Target, an RNA-binding S4 domain-containing protein from Bacteroidota (possibly one domain of it): MRADVYLWAVRLFKTRATAAEALRSGQVSIGGTEIKASRDVKPGEVLVLRRTGYHQHFEITGLPRTRVGPSLVPGLLREVTPPEERERRELWEFAQRASAGYGGLGRPTKKDRRDLNDFME

Starting binder, a nanobody: EVQLQESGGGLVQAGGSLRLSCAASGSDFRLLEFGWYRQAPGKQREVVAVIFASGNTRYVDSVKGRFTISRDNAKNTVYLQMNSLKPEDTAVYYCNVQHVLNPDENEWGKGTLVTVSS

Structure prediction before any mutation:
Amino acid sequence: MRADVYLWAVRLFKTRATAAEALRSGQVSIGGTEIKASRDVKPGEVLVLRRTGYHQHFEITGLPRTRVGPSLVPGLLREVTPPEERERRELWEFAQRASAGYGGLGRPTKKDRRDLNDFME
Amino acid sequence: EVQLQESGGGLVQAGGSLRLSCAASGSDFRLLEFGWYRQAPGKQREVVAVIFASGNTRYVDSVKGRFTISRDNAKNTVYLQMNSLKPEDTAVYYCNVQHVLNPDENEWGKGTLVTVSS
Repeated sequence: MRADVYLWAVRLFKTRATAAEALRSGQVSIGGTEIKASRDVKPGEVLVLRRTGYHQHFEITGLPRTRVGPSLVPGLLREVTPPEERERRELWEFAQRASAGYGGLGRPTKKDRRDLNDFME
Repeated sequence: EVQLQESGGGLVQAGGSLRLSCAASGSDFRLLEFGWYRQAPGKQREVVAVIFASGNTRYVDSVKGRFTISRDNAKNTVYLQMNSLKPEDTAVYYCNVQHVLNPDENEWGKGTLVTVSS
């Protein structure tokens, strides 16, 4: 299964195009090597996603036929981020929430902004 | 899409306690991370406490030792136990959820009012 299709199918990216862009910009690696959108991924491989301030690790545990609903994702993907990276993420995430004034994710998503605007009318 | 419902707000005297609840539905609870936030009149919404998918918690300094965030995966519910309440804790309290794997799944509850009288 192509890496861009897999990343989209397990809901790590909203669209296949955004998954392909993340791959093209070098945000995703396997075994320390950045991978291309066309690279076939296999169960047992570990995807490393470059995030702001840490690296997130995912083991592929299954390959879907198509994009799945959120409830099926745990059967296809397992987070295996090392404890030190996990702690670094959690510290960074909390610091962003404490500093942002937008509800704690650094910036709200487009959806968060719309929902807040609707609430405040 | 995740849907959130807060409850447990109300009026309490200073030094008292309340427990807020946030029920989540519409997604796999194990992949959700939660925060409690509050907004006092005329102020910006601020983080109070966060519970990560790992179960680890973090608190803003003003509530450390007084508030406890917890989660019950069997009930799909997050709690905020608020002890030793002070008048400055008066605010609308909001539950927020973020999905670990999907940033588009980030929702807010409608809020529950907590009033702490002196």

The site centred on a helical stretch of the target, where charged R89, E90, E93 and R97 lay beside nonpolar L91, F94 and A98. The binder met it with E33, framework V47 and CDR2, while L101 in CDR3 reached a hydrophobic patch of target F58, V73 and L77. Numbering is sequential along each chain and follows no antibody scheme. All structures and binding outcomes here were computed, not measured.

## Mutant 1: D28N/R58L

In the starting design, the first template, binder D28 grazed target P74, and R58 rested against target L91 and F94. D28N/R58L probably impaired binding, according to the prediction. The mutant could not be placed reliably on the target, so no contacts explained the loss.

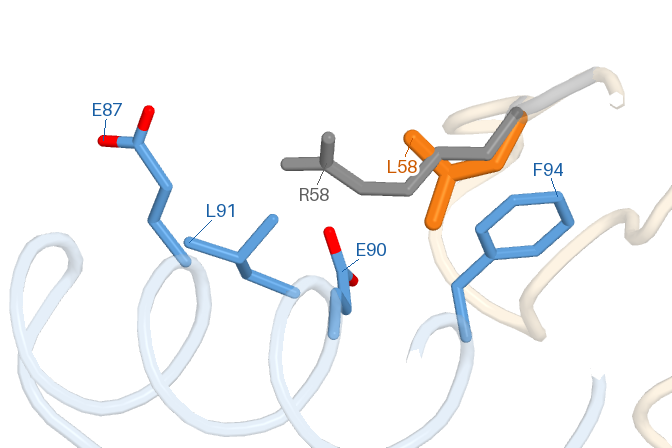
R58L overlaid on the template's pose near target E90, L91 and F94, with the old side chain gray, the new one orange and target residues blue. Dashes in these pictures mark polar contacts in a single prediction; the text goes by what most predictions agree on, which may be fewer bonds.

## Mutant 2: F52Y/H99S

Binder F52 in CDR2 lay against target E90 and E93; H99 in CDR3 had no stable partner. Judged against the template, F52Y/H99S conferred improved predicted binding, and it became the new template. Y52 added hydrogen bonds to target E93 and the backbone of E90 and F94. The pose shifted, linking binder N96 to target R97 and the L101 backbone to target R51, while D104 lost its salt bridge with target K14. Neither mutation could be credited alone.

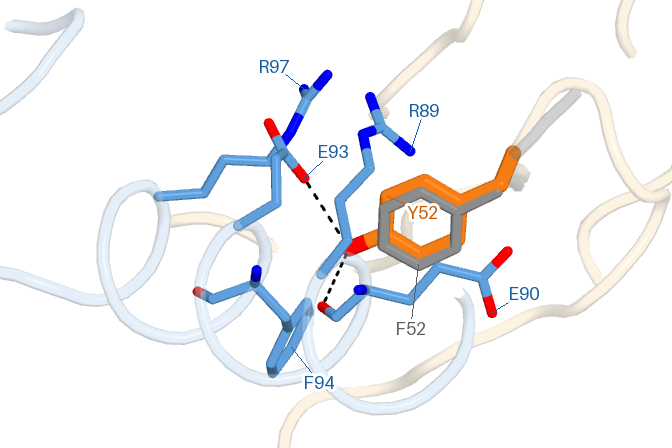
F52Y beside target E90, E93 and F94.

## Mutant 3: E33D

Binder E33 in CDR1 formed a salt bridge with target R89. The binder was modified through E33D, and its computed affinity held about steady, leaving the template unchanged. D33 kept the bridge, suggesting that the shorter acid had enough reach.

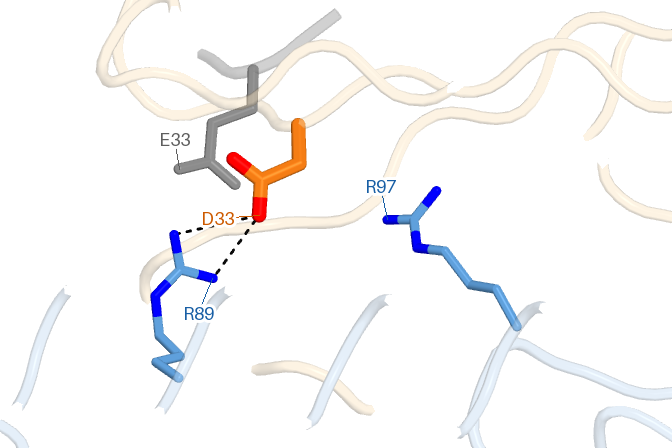
E33D near target R89 and R97.

## Mutant 4: D28N/Y52K

Binder D28 skimmed target P70, S71 and P74, while Y52 hydrogen-bonded to target E90, E93 and F94. The D28N/Y52K form was predicted to grip the target far less tightly. No dependable pose emerged. Lysine might seem suited to the nearby glutamates, but perhaps could not replace a ring's broad packing surface; D28N may also have contributed.

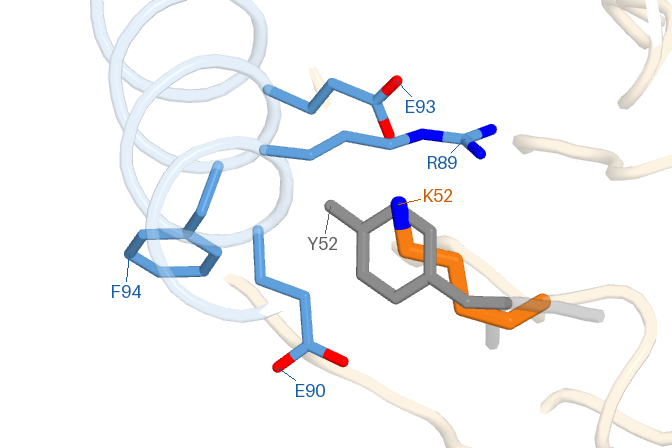
Y52K near target R89, E90, E93 and F94.

## Mutant 5: L31P/Y59R

Binder L31 in CDR1 brushed target P70, V73 and P74, and Y59 in CDR2 brushed target F94. Under L31P/Y59R, the modelled interaction was disfavoured. P31 made no lasting contact, R59 remained peripheral, and binder N96 lost its hydrogen bond to target R97. Proline may have constrained the loop, although its effect was not isolated.

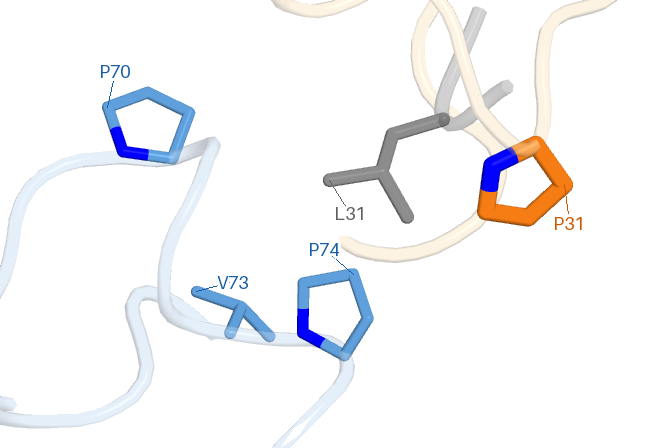
L31P near target P70, V73 and P74.

## Mutant 6: R30M/Q98D

Binder R30 in CDR1 leaned on target P74, and Q98 in CDR3 lightly met target E93, R97 and Y102. R30M/Q98D was predicted to impair binding. M30 lost the P74 contact, D98 sat close to target E93, and the bond from binder N96 to target R97 disappeared. Lost packing and repulsion between carboxylates were both plausible causes.

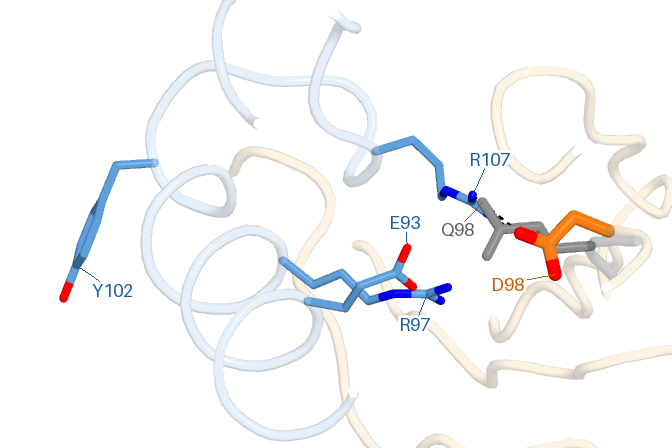
Q98D among target E93, R97, Y102 and R107.

## Mutant 7: N56H

Binder N56 in CDR2 lay against target E90 and hydrogen-bonded to it. Relative to the template, N56H conferred essentially no change in predicted binding and was not kept. Histidine, also a hydrogen-bond donor, preserved both contacts, which probably explained the tolerance.

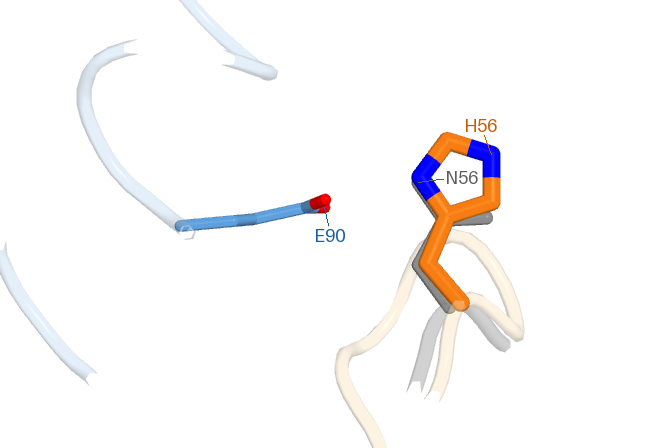
N56H beside target E90.

## Mutant 8: L101V

Binder L101 nestled among target R11, L12, F58 and V73, its backbone bonded to target R51. With L101V, the binder's computed affinity rose, and this mutant became the template. V101 itself packed only against target L12, but binder V100 reached target F58, R30 bonded to the target P74 backbone, and Q98 bonded to target E93. The smaller side chain may have let neighbouring residues settle more favourably.

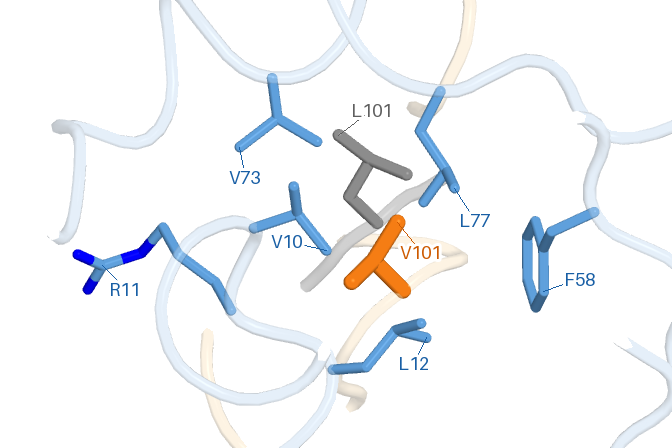
L101V among target R11, L12, F58 and V73.

## Mutant 9: G35Y

Binder G35, at the end of CDR1, scarcely reached target R97. The G35Y form was expected to hold the target less tightly. Yet Y35 packed against and hydrogen-bonded to target E93 and R97. Despite other gains, binder R30 lost its hold on target P74, and E33 traded an unfavourable approach to target E93 for one to E90. Accommodating the ring may have cost more than it returned.

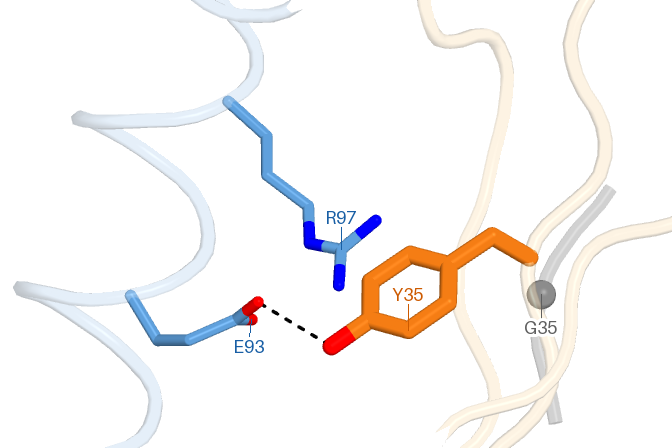
G35Y beside target E93 and R97.

## Mutant 10: Y52L

Binder Y52 still lay against target E90 and E93, bonding to both and to F94. Interaction was predicted to be disfavoured under Y52L. L52 retained only the packing against E90, and binder R30 lost its hydrogen bond to target P74. Hydrophobicity alone seemed insufficient here, although the mutation removed ring and hydroxyl together.

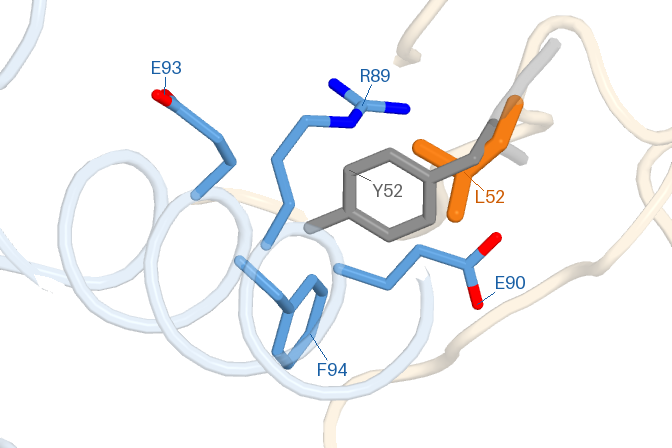
Y52L near target E90, E93 and F94.

## Mutant 11: D28L/V101E

Binder D28 now rested on target P74, and V101 on target L12. In the prediction, D28L/V101E probably impaired binding, and by a wide margin. No reliable complex was obtained. Burying a carboxylate in the hydrophobic patch was a likely penalty, but D28L could not be excluded.

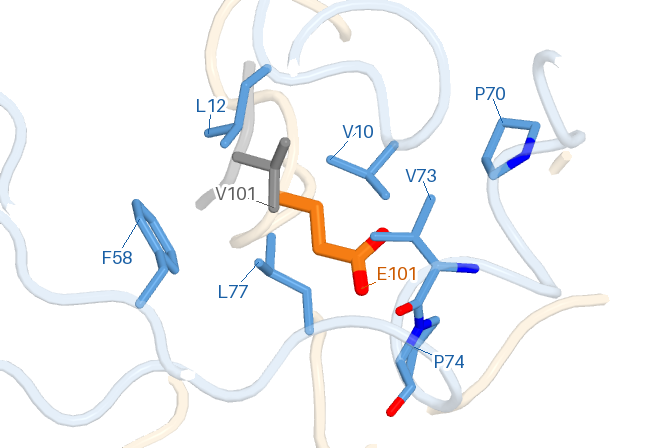
V101E overlaid on the template's pose near target L12, F58, V73 and L77.

## Mutant 12: Y59I/N102T

Binder Y59 had only marginal contact with target F94, as did N102 in CDR3 with target R11. Compared with the template, Y59I/N102T conferred diminished modelled binding. I59 stayed marginal, while T102 settled against R11 and binder V100 left target F58. A small rearrangement of CDR3 may have been responsible.

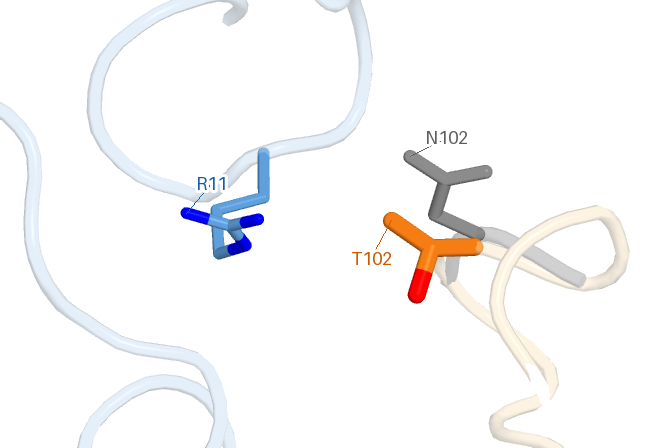
N102T beside target R11.

## Mutant 13: E33Q/P103A

Binder E33 formed salt bridges with target R89 and R97 but lay near acidic E93; P103 in CDR3 had no steady partner. Once the binder carried E33Q/P103A, its predicted affinity fell. Q33 hydrogen-bonded to target R89 and E93, while binder Q98 lost its bond to E93 and V100 left target F58. Either the missing charge or a looser loop could have mattered.

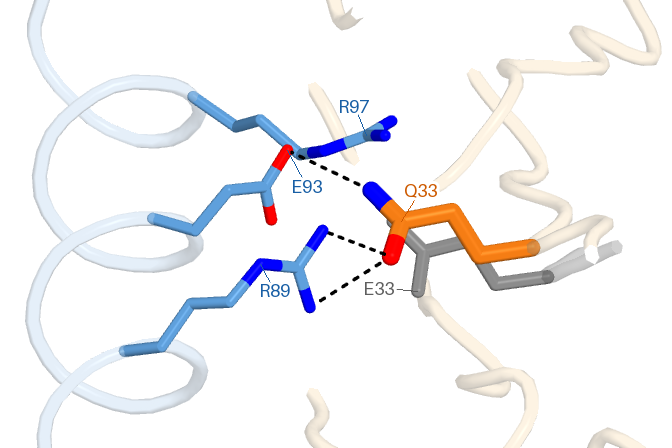
E33Q among target R89, E93 and R97.

## Mutant 14: E33D/Y52F

Binder E33 paired with target R89 and R97, and Y52 bonded to target E90, E93 and F94. The E33D/Y52F form was predicted to grip more tightly and became the template. D33 kept the R89 bridge without crowding E93, and F52 packed against E90. In a shifted pose, binder Y37 lay against target R97, V100 met target R89, and the V101 backbone bonded to target R51. The tyrosine hydroxyl thus appeared dispensable. E33D had been neutral on an earlier template, so the credit could not be divided.

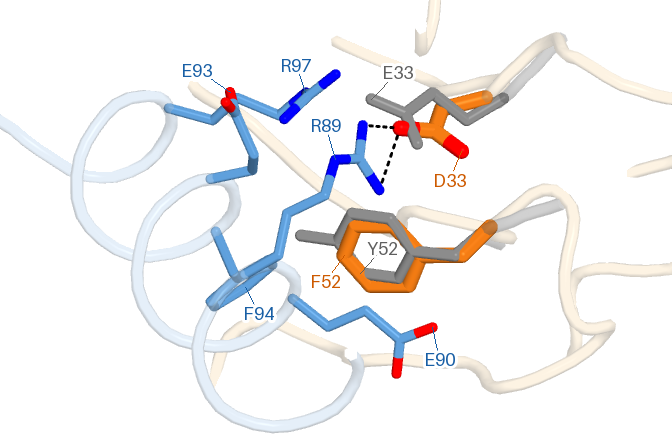
Y52F and E33D among target R89, E90, E93 and R97.

## Mutant 15: R58Y

Binder R58 lay across target L91 and F94. Under R58Y, the computed interaction was disfavoured. Y58 kept both contacts and added target E90, but binder R30 lost its bond to the target P74 backbone. Arginine's flexible stem and positive tip may have suited this partly acidic surface better than tyrosine or the earlier leucine.

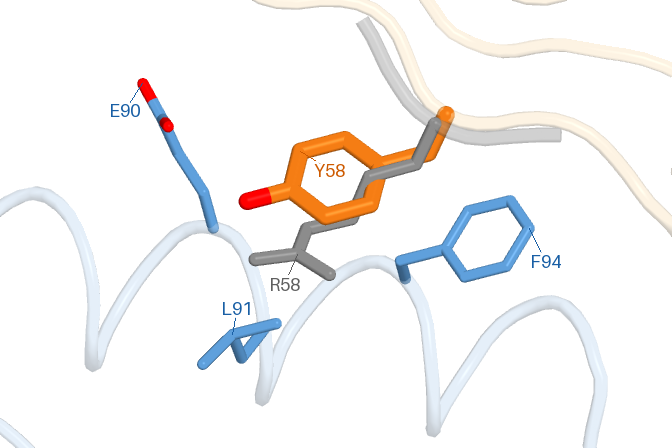
R58Y beside target E90, L91 and F94.

## Mutant 16: G26T/V101D

Binder G26 in CDR1 grazed target S71, while V101 sat among target R11, L12, F58 and V73. G26T/V101D was predicted to impair binding severely, and its placement was uncertain. The result echoed mutant 11, suggesting that the patch resisted an acid, though again a second mutation was present.

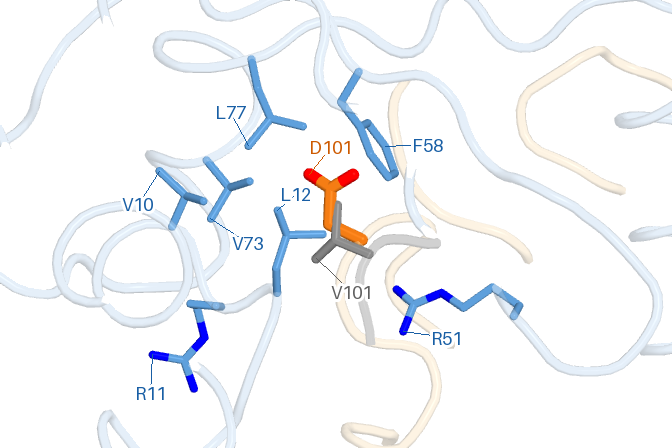
V101D overlaid on the template's pose near target R11, L12, F58 and V73.

## Mutant 17: S99G

Binder S99 made no persistent contact with the target. Judged against the template, S99G conferred greatly diminished predicted binding. G99 made none either, but the pose shifted, parting binder R30 from target P74 and V100 from target R89, while Y37 met target Y102. Glycine's flexibility may have unsettled CDR3.

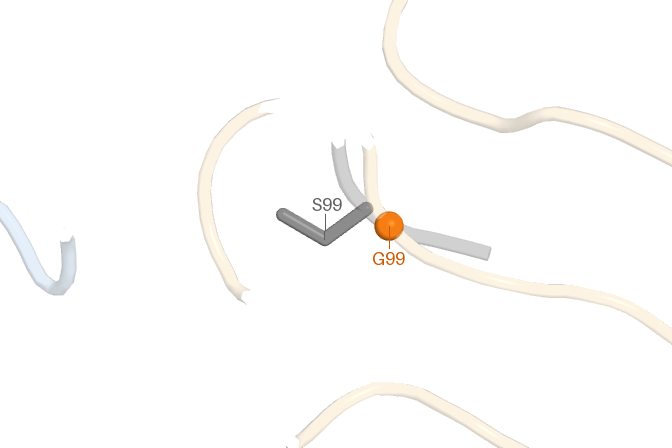
S99G, with no target residue close enough to be drawn.

## Mutant 18: Y59I

Binder Y59 still only brushed target F94. With Y59I, computed affinity held roughly steady, and the template was retained. I59 was equally peripheral, which probably explained the result. This pointed to N102T as the liability in mutant 12, although the templates differed.

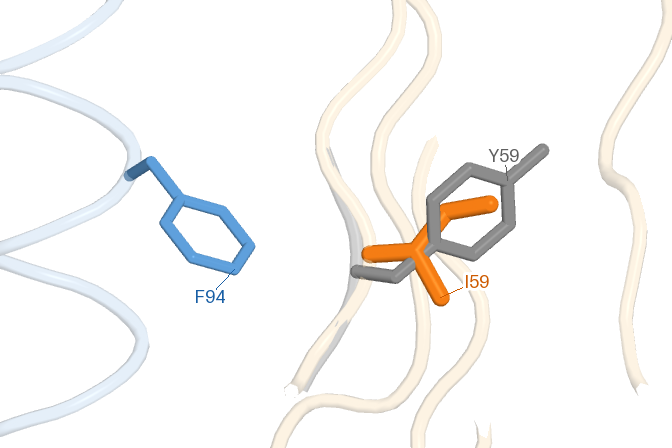
Y59I near target F94.

## The resulting interface

The best design was mutant 14, which carried E33D/H99S/L101V, position 52 having returned to phenylalanine. It was predicted to bind far better than the starting design, with a confidently modelled interface.

Final binder: EVQLQESGGGLVQAGGSLRLSCAASGSDFRLLDFGWYRQAPGKQREVVAVIFASGNTRYVDSVKGRFTISRDNAKNTVYLQMNSLKPEDTAVYYCNVQSVVNPDENEWGKGTLVTVSS

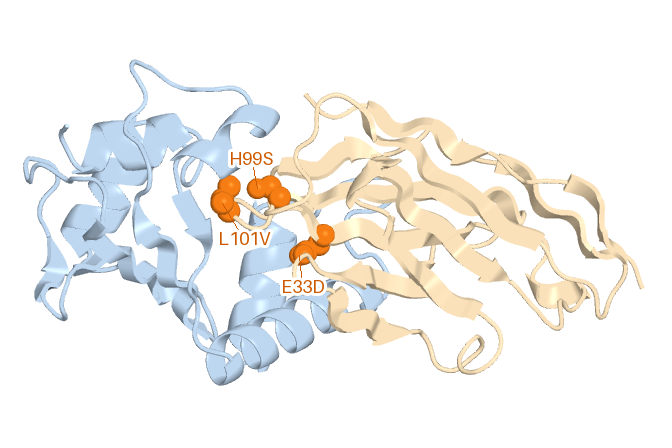
The final complex, with the target pale blue, the binder pale orange and side chains that differ from the start as orange spheres.

Along the target's charged helix, the predictions favoured an acid at binder position 33 facing R89, an aromatic ring at 52 against E90, hydrogen-bond donors at 54 and 56 for E90, and arginine at 58 across L91 and F94. Binder Y37 and Q98 bonded to target R97, while V47 and V50 covered target F94.

At the hydrophobic patch, they favoured a compact nonpolar residue at binder position 101, valine over leucine, with D28, R30 and L31 gathered around target P74. Binder E105 added salt bridges to target R11 and R67, though it was never varied.

The predictions disfavoured tyrosine at binder positions 35 and 58, leucine at 52 and, especially, glycine in place of serine at 99. Paired mutations also argued, less directly, against acids at 98 and 101. Extra contacts at a mutated residue were a poor guide on their own, since the favoured side chains seemed to be those that kept the rest of the interface seated.